Biochemist: What surface does the binder cover on the target, the biotin carboxyl carrier protein of acetyl-CoA carboxylase from [Eubacterium] infirmum? The binder is a 73-residue minibinder with three helices.

Target sequence: MEVKKRVKELIEIFETSGLSEMEFEADGLKLKLKKTCADTSSDMCEAVPSRPNAVSKAVKTESKTEEDESSKEYIKSLLVGTLYLAPNPESKPFVKVGSKVKEGETMCIIEAMKMMNELKAPYNLVVKNILQNDGDMVEFDQNIYEVERC

Starting binder: SGPSLAELVARLRRMVRRNARRMPPTYLEGAEMALNVLEKFANGYIDDEEIAEEAIANLAAIFRKFLRRLRSQ

Predicted structure:
């Protein structure tokens, strides 16, 4: 079984996506390096048409989601795994809408890799919305709570 | 033939740490958790391959988002 092979694949992804190239770039070396096109012929045109014909812009915007009065912030999952909003199935949830939570307090658990990984508040906050349900699978960087700093 | 799993995991951890200043804290935290699991598997403290595969999946998800973030900066 192929854990070793999969780790090699991850290393190759880091290496071929230009990690060294990025170090290079950051460092005083001015780059005109063509980190480009060299053959990415993997291109890609197949992705169905993403740009219809041009014209433009027909704006009919209808968004009303721009109420930015205080910056909306989100608490996101740090792992791919199963979300639990309470410490035990019989317990009350760690937080609910309207809860004030201090930095460092646990807000939920992501079970991954056979471990219960506590997700803690990164700053003092008030929970404005809960965007996922107990028991849901979550992906890395998926929004779990909408919050405001306090 | 070739490096051991433990050596590959150590190499991957060094690559992550070389980029740690550019990683958002949650990305680095998730990556270190997954690397710790892989290190334990490689050294024989965990023998369940499913757990190791899950650690790899987490690293892949984190890495993909990190690289996408760097390309958009």
């Amino acid at each position: 079984m192929e854990v070793k092979k999969r780790v090699k694949e991850l290393i190759e992804i880091f290496e071929t996506s230009g990690l060294s190239e990025m170090e290079f770039e950051a460092d005083g070396l001015k780059l005109k390096l063509k980190k480009t096109c060299a053959d990415t012929s993997s291109d890609m045109c197949e992705a169905v048409p993403s740009r219809p014909n041009a014209v433009s812009k027909a704006v009919k915007t209808e968004s009303k989601t721009e109420e930015d009065e205080s910056s909306k912030e989100y608490i996101k999952s740090l792992l791919v795994g199963t979300l639990y909003l309470a410490p035990n199935p019989e317990s009350k949830p760690f937080v609910k809408v309207g809860s004030k939570v201090k930095e460092g307090e646990t807000m939920c658990i992501i079970e991954a890799m056979k471990m219960m990984n506590e997700l803690k508040a990164p700053y003092n906050l008030v929970v404005k919305n809960i965007l996922q349900n107990d028991g849901d699978m979550v992906e890395f960087d998926q929004n779990i709570y909408e919050v405001e700093r306090c | 033939s070739g490096p051991s799993l433990a050596e590959l995991v150590a190499r991957l951890r060094r690559m992550v740490r070389r980029n740690a200043r550019r990683m958002p804290p949650t990305y680095l935290e998730g990556a270190e958790m997954a690397l710790n699991v892989l290190e334990k598997f490689a050294n024989g403290y965990i023998d369940d391959e499913e757990i190791a595969e899950e650690a790899i999946a987490n690293l892949a998800a984190i890495f993909r988002k990190f690289l996408r973030r760097l390309r958009s900066q």

Structural biologist: It covers a largely nonpolar face of the target's N-terminal helix, including V3, V7, L10, I11 and F14, and a second patch around target L78 to V80, M113, F140 and D141. All structures and outcomes here are model predictions, so experiments could tell a different story. Each trial makes replacements in the incumbent, the best binder so far.

Biochemist: The first trial pairs L5R in helix 1 with F41Y in helix 2. L5 rests on target V3, K4 and V7, and F41 on V3. Is predicted binding better, worse or the same?

Structural biologist: About the same, so the starting design stays. R5 retains only target K4, while Y41 still meets V3. Binder N19 and F66 pick up target F14, which may offset the loss.

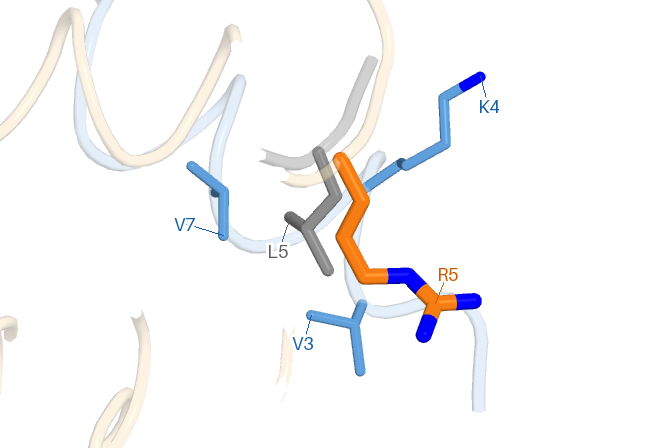
L5R beside target V3, K4 and V7, with the old side chain gray, the new one orange and target residues blue. In every panel, a dashed line is a polar contact in that particular model; the discussion ignores those that don't recur across predictions.

Biochemist: Suppose we swap in F63L in helix 3, where the ring lies against target F14. Is that an upgrade?

Structural biologist: No, more of a wash in the prediction, and it is not kept. L63 reaches target L10 and F14, so a nonpolar side chain seems sufficient without a ring.

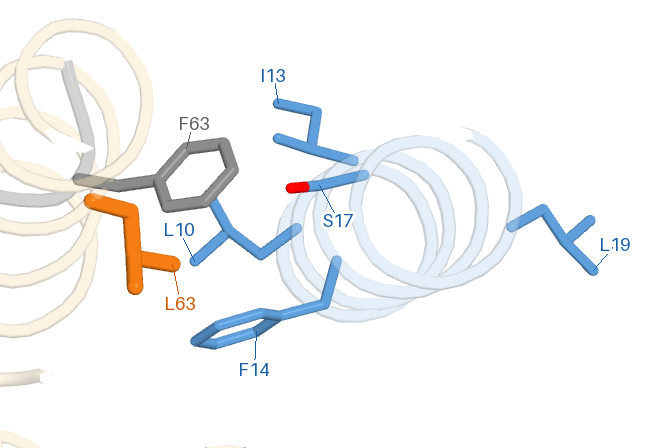
F63L with target L10, I13, F14, S17 and L19.

Biochemist: Next come R18K in helix 1, and E53K and L70I in helix 3. R18 touches target E23, E53 forms a salt bridge with target R6, and L70 meets target M22. Does the binder lose grip?

Structural biologist: No, its predicted grip holds and the incumbent stays. Neither lysine finds a steady partner, and I70 contacts target L19. The salt bridge appears dispensable, perhaps because water competes for such charges.

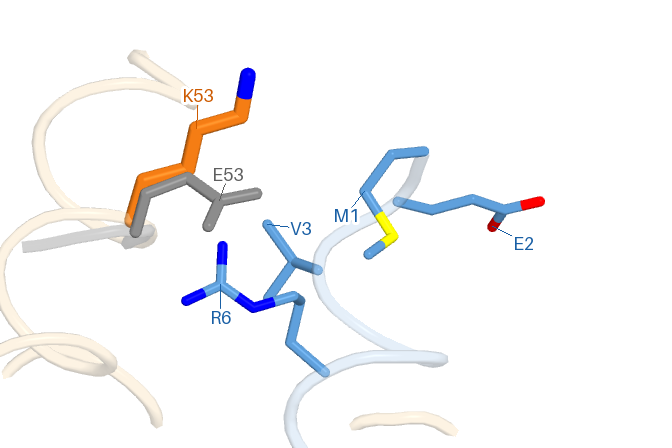
E53K near target M1, E2, V3 and R6.

Biochemist: In helix 2, G30 grazes target L78 and L79, while I62 in helix 3 sits against target F140. Is G30L with I62M deleterious?

Structural biologist: Yes, predicted binding is worse, and the pair is dropped. L30 contacts target F140, but M62 hardly reaches it, and binder M33 loses target L78. Leucine may crowd the patch, or flexible methionine may fit less snugly than isoleucine.

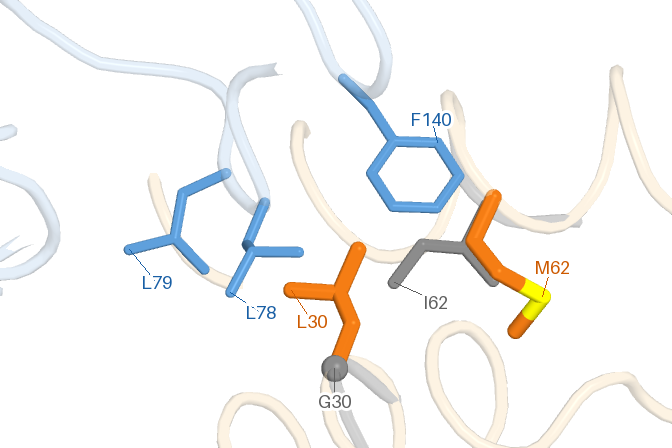
G30L and I62M with target L78, L79 and F140, the old binder overlaid on the new pose.

Biochemist: T26 in helix 2 only brushes target L78 and F140. I56 in helix 3 lies against target V3, R6, V7 and L10. Are T26H and I56A tolerated without loss of affinity?

Structural biologist: Yes, and predicted affinity even improves, making this the incumbent. H26 contacts target K76, F140 and D141, and takes over from binder Y27 in hydrogen bonding to D141. A56 keeps only target R6, but binder L38 gains target V7, and binder K65 forms a salt bridge with D141. Histidine's polar ring plausibly suits this mixed patch, though alanine could also help by letting the helices settle.

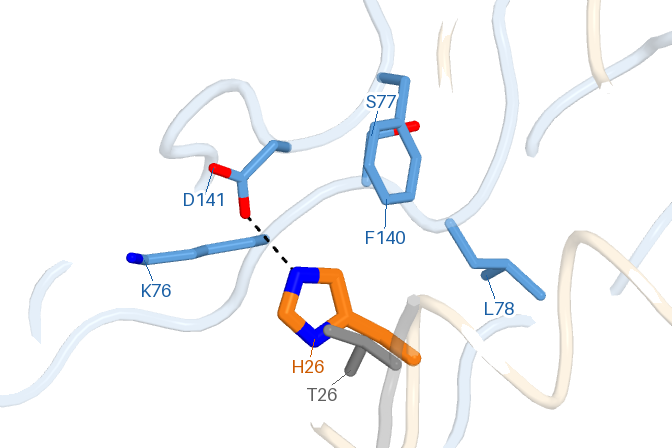
T26H among target K76, S77, L78, F140 and D141.

Biochemist: How does binding shift with R11E in helix 1 and R71L in helix 3? R11 touches target I11, and R71 forms a salt bridge with target E21.

Structural biologist: It probably does not shift, by the prediction, so neither is kept. E11 still touches I11 but sits near the like charge of target E15, and L71 has no steady partner. Those charges seem to matter little.

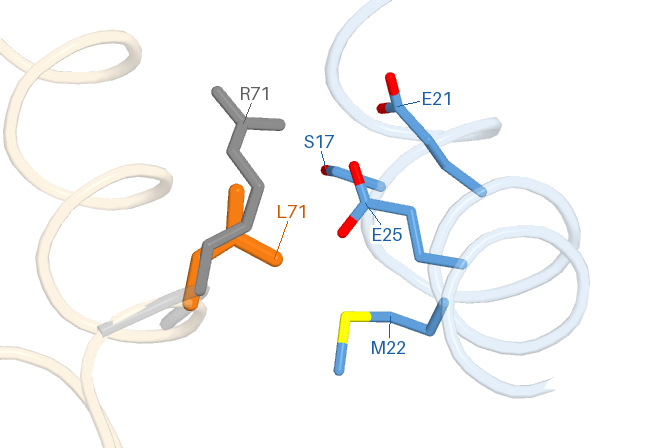
R71L near target S17, E21, M22 and E25.

Biochemist: Now take H26V and G30W in helix 2. H26 contacts target K76, F140 and D141, and G30 skims target L78 and L79. Better, worse or the same?

Structural biologist: Far worse in predicted binding, and both are discarded. V26 touches only L78 and cannot supply the side-chain hydrogen bond to D141. W30 lies on L78 and L79, while binder E29 and M33 lose L78. As with leucine at 30, bulk may displace neighbors, but the loss of histidine could equally be responsible.

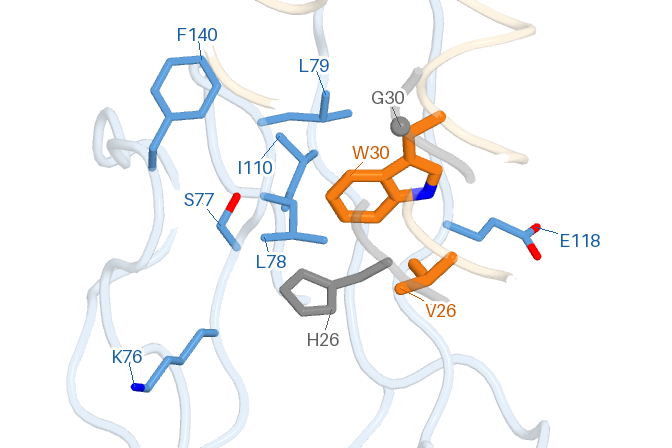
G30W and H26V with target K76, L78, L79 and F140.

Biochemist: Suppose we swap in L8A and L12F in helix 1, plus E54D in helix 3. L8 touches target K4, K8 and I11, and L12 touches target V7, L10 and I11. E54 meets target A112 and hydrogen bonds to the target's M113 backbone. An upgrade?

Structural biologist: No, a predicted wash, leaving the incumbent in place. A8 and F12 keep only I11, while D54 preserves the backbone bond. A new salt bridge from binder E50 to target K114 may compensate for the thinner packing.

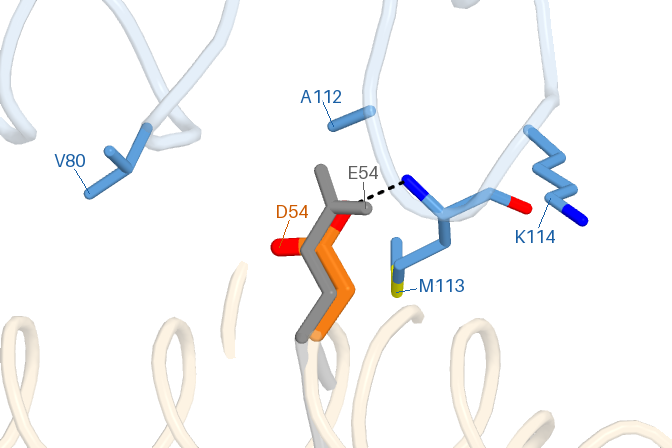
E54D beside target V80, A112, M113 and K114.

Biochemist: P3, in the opening loop, makes a backbone hydrogen bond to target K4. In helix 3, A61 grazes target V80 and F140, and F63 contacts target L10 and F14. With P3L, A61P and F63Y, does the binder lose grip?

Structural biologist: Yes, its predicted grip loosens, so the set is dropped. L3 keeps the bond, P61 meets F140, and Y63 adds hydrogen bonds to the backbone of target I13 and F14, although binder F66 loses F14. These contacts hardly explain the decline. I suspect the proline, which lacks the amide hydrogen a helix needs, but it is not isolated.

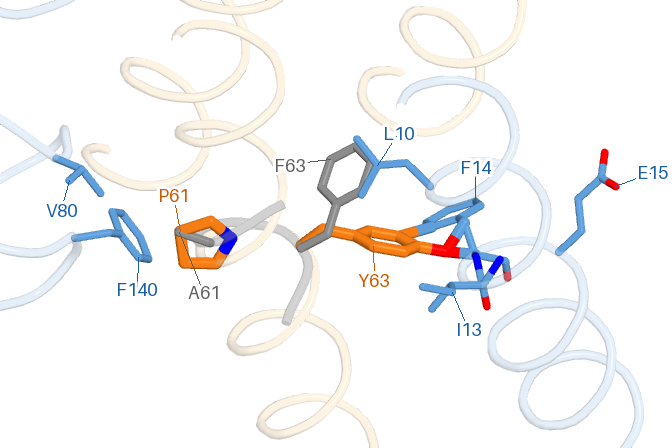
F63Y and A61P with target L10, I13, F14, V80 and F140.

Biochemist: R22 in helix 1 leans on target M22. Is R22K deleterious?

Structural biologist: No, it is predicted to be neutral and is not adopted. K22 has no steady partner, suggesting that the arginine contact contributes little.

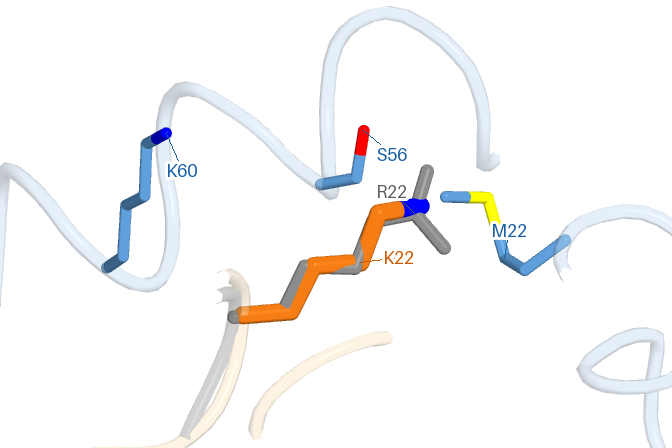
R22K with target M22, S56 and K60, the old binder overlaid on the new pose.

Biochemist: What about F41L in helix 2, with K65R and F66I in helix 3? F41 touches target V3, K65 meets target F140 and pairs with target D141, and F66 touches target F14. Are they tolerated?

Structural biologist: Yes, with predicted affinity about unchanged, so the incumbent stays. L41 and I66 fall out of steady contact, but R65 retains F140 and the salt bridge. Either positive side chain seems to serve, and binder Y27 regaining its bond to D141 may offset the losses.

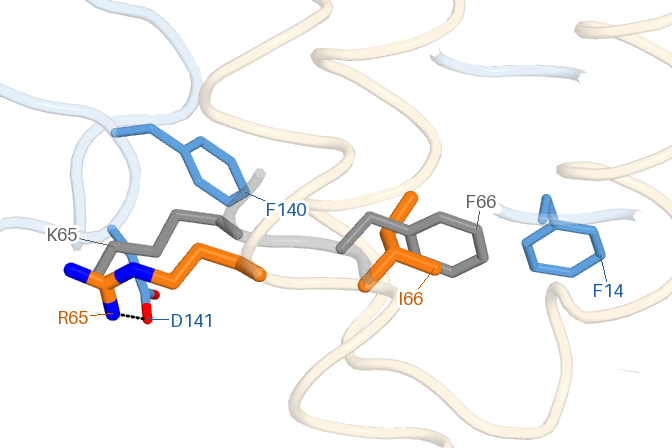
K65R and F66I with target F14, F140 and D141.

Biochemist: N58 in helix 3 contacts target L79 and V80, hydrogen bonding to the V80 backbone. How does binding shift with N58Q?

Structural biologist: It is predicted to strengthen, and this becomes the incumbent. Q58 keeps those interactions and also reaches target M113. The extra methylene probably adds packing while the amide still satisfies the backbone. Since it comes alone, this replacement earns the credit.

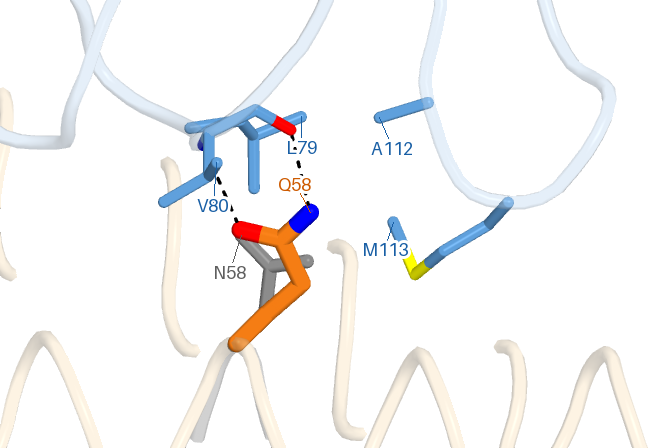
N58Q among target L79, V80, A112 and M113.

Biochemist: Next are A60E, A61I and L67I, all in helix 3. A60 just brushes target L10, A61 skims target V80 and F140, and L67 touches target S17. Better, worse or the same?

Structural biologist: Better in predicted binding, and all three carry forward. E60 lies against target L10 and I13, presumably through its methylenes, and I61 rests on F140. I67 keeps S17 and reaches I13, as does binder R64. Larger side chains at 60 and 61 may fill gaps, and isoleucine, unlike proline, preserves helical hydrogen bonding. The individual contributions remain unresolved.

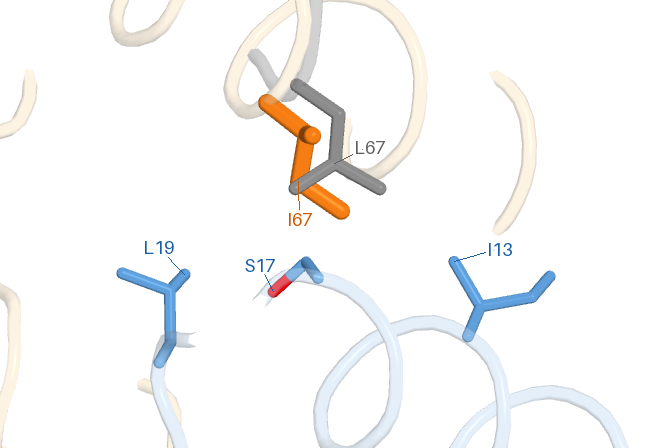
L67I beside target I13, S17 and L19.

Biochemist: Suppose we swap in L5I in helix 1 and L70I in helix 3. L5 contacts target V3, K4 and V7, and L70 now touches target L19. An upgrade?

Structural biologist: No, the prediction is a wash, and neither is kept. I5 loses V7 and I70 has no steady contact. Both positions seem forgiving, consistent with their earlier replacements.

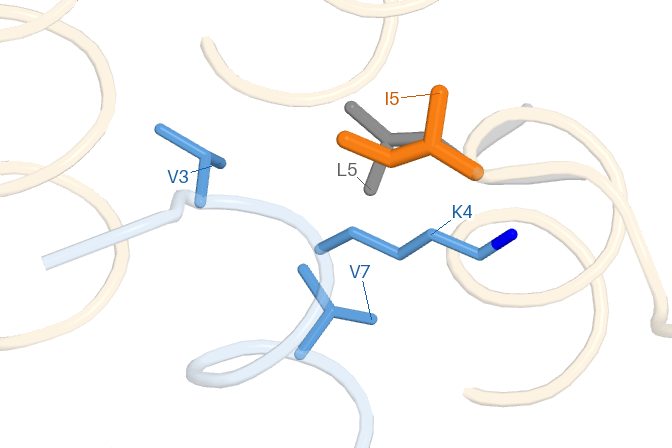
L5I with target V3, K4 and V7.

Biochemist: Consider H26L in helix 2 with Q58K and I62W in helix 3. H26 and Q58 hydrogen bond to target D141 and the target's V80 backbone, respectively, and I62 rests on target F140. Does the binder lose grip?

Structural biologist: Yes, its predicted grip loosens greatly, and the set is rejected. No reliable bound arrangement emerges, so new contacts cannot be described. Leucine removes a polar partner, lysine brings charge to a largely nonpolar patch, and tryptophan adds bulk. Any could be responsible.

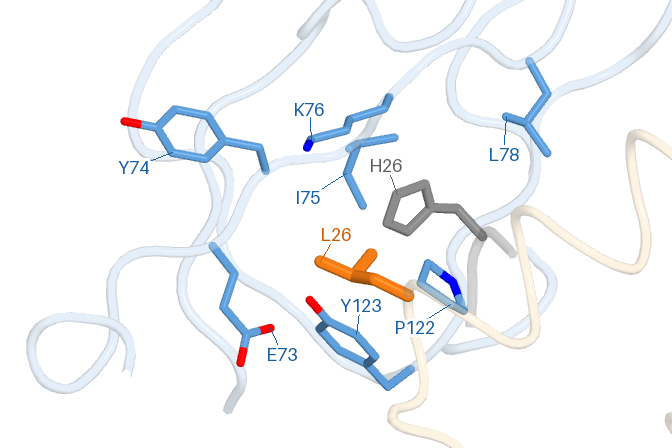
H26L with target Y74, I75, K76, L78 and Y123.

Biochemist: R22 in helix 1 now only grazes target L19. Is R22Y deleterious?

Structural biologist: No, it is predicted to be neutral, and arginine stays. Y22 merely brushes target E23 and E25. As with lysine, the position seems too peripheral to matter.

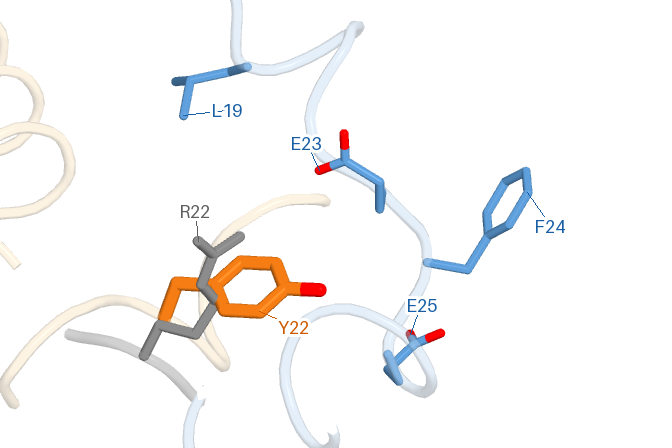
R22Y near target L19, E23, F24 and E25.

Biochemist: Are P3I in the loop, with A52G and F66W in helix 3, tolerated? P3 has its backbone bond to target K4, A52 touches target V3, and F66 now just skims target F14 and L19.

Structural biologist: Yes, predicted affinity is about unchanged, so the incumbent remains. I3 keeps the bond, which needs no particular side chain. W66 lies against F14, but G52 nearly loses V3 and binder R11 loses its salt bridge to target E15. Gains and losses may cancel.

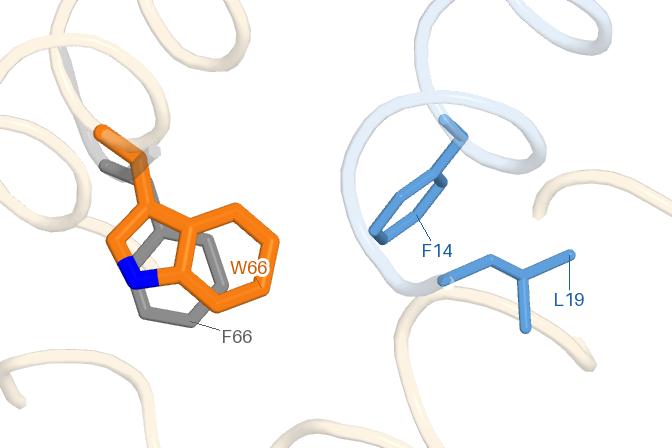
F66W beside target F14 and L19.

Biochemist: How does binding shift with F63I in helix 3, where the ring contacts target L10 and F14?

Structural biologist: Probably not at all, by the prediction, and phenylalanine stays. I63 keeps only F14, which binder L12 now also reaches. As with leucine, a smaller nonpolar side chain seems adequate.

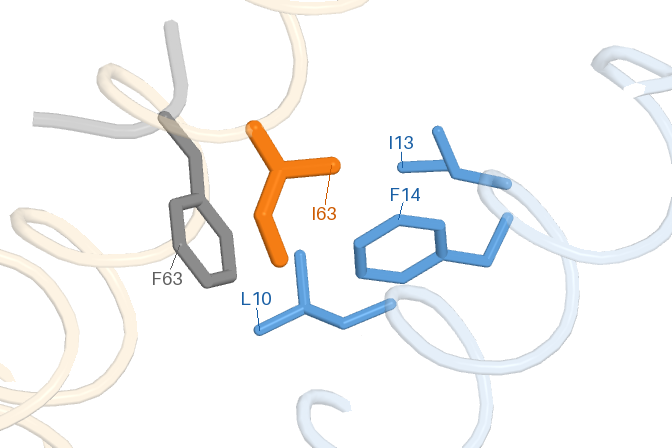
F63I with target L10, I13 and F14.

Biochemist: In helix 3, E53 now sits near the like charge of target E2, and L59 rests on target L10. Is E53D with L59K better, worse or the same?

Structural biologist: Far worse in predicted binding, so both are dropped. The binder shifts position, D53 hardly touches target V3 and R6, and K59 lies against L10. Binder V9 loses target V7, and binder E60 loses target I13. Position 53 earlier accepts even a charge reversal, so burying lysine against a nonpolar surface is the likelier cause, though unproven.

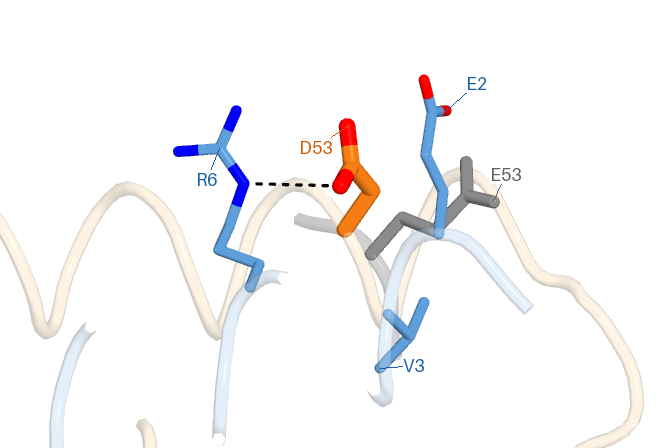
E53D near target E2, V3 and R6.

Biochemist: Which design is best overall?

Structural biologist: The one carrying T26H, I56A, N58Q, A60E, A61I and L67I. It is predicted to bind far better than the start, with a confidently modelled interface.

Final binder: SGPSLAELVARLRRMVRRNARRMPPHYLEGAEMALNVLEKFANGYIDDEEIAEEAAAQLEIIFRKFIRRLRSQ

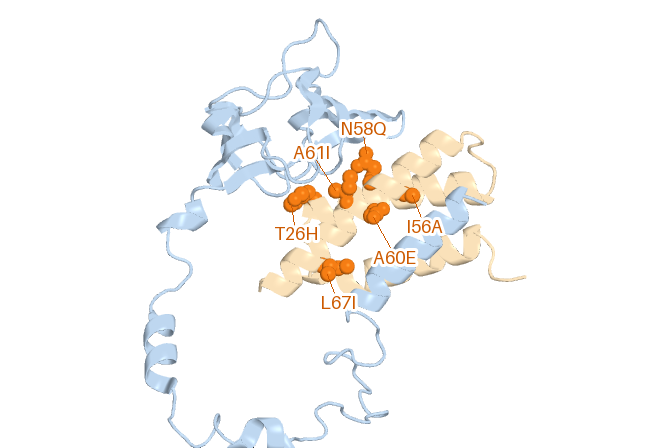
The whole final complex, with the target pale blue, the binder pale orange and side chains that differ from the start as orange spheres.

Biochemist: What does this target want from a binder?

Structural biologist: The predictions favor nonpolar cover along the target's N-terminal helix, with leucine at binder position 59 against target L10, and phenylalanine, leucine or isoleucine at 63 against target F14. On the second patch, the clearest preference is glutamine at 58, bonding to the target's V80 backbone while reaching M113. They also favor histidine at 26 and a positive side chain at 65 beside target D141, and isoleucines at 61 and 62 on target F140. Alanine at 56, glutamate at 60 and isoleucine at 67 belong to favorable combinations, while binder positions 5, 22 and 70 appear permissive.

The cautions all come from combined replacements, so each is tentative. The predictions argue against bulk at 30, nonpolar substitutes for H26, lysine at 58 or 59, proline at 61, and methionine or tryptophan at 62.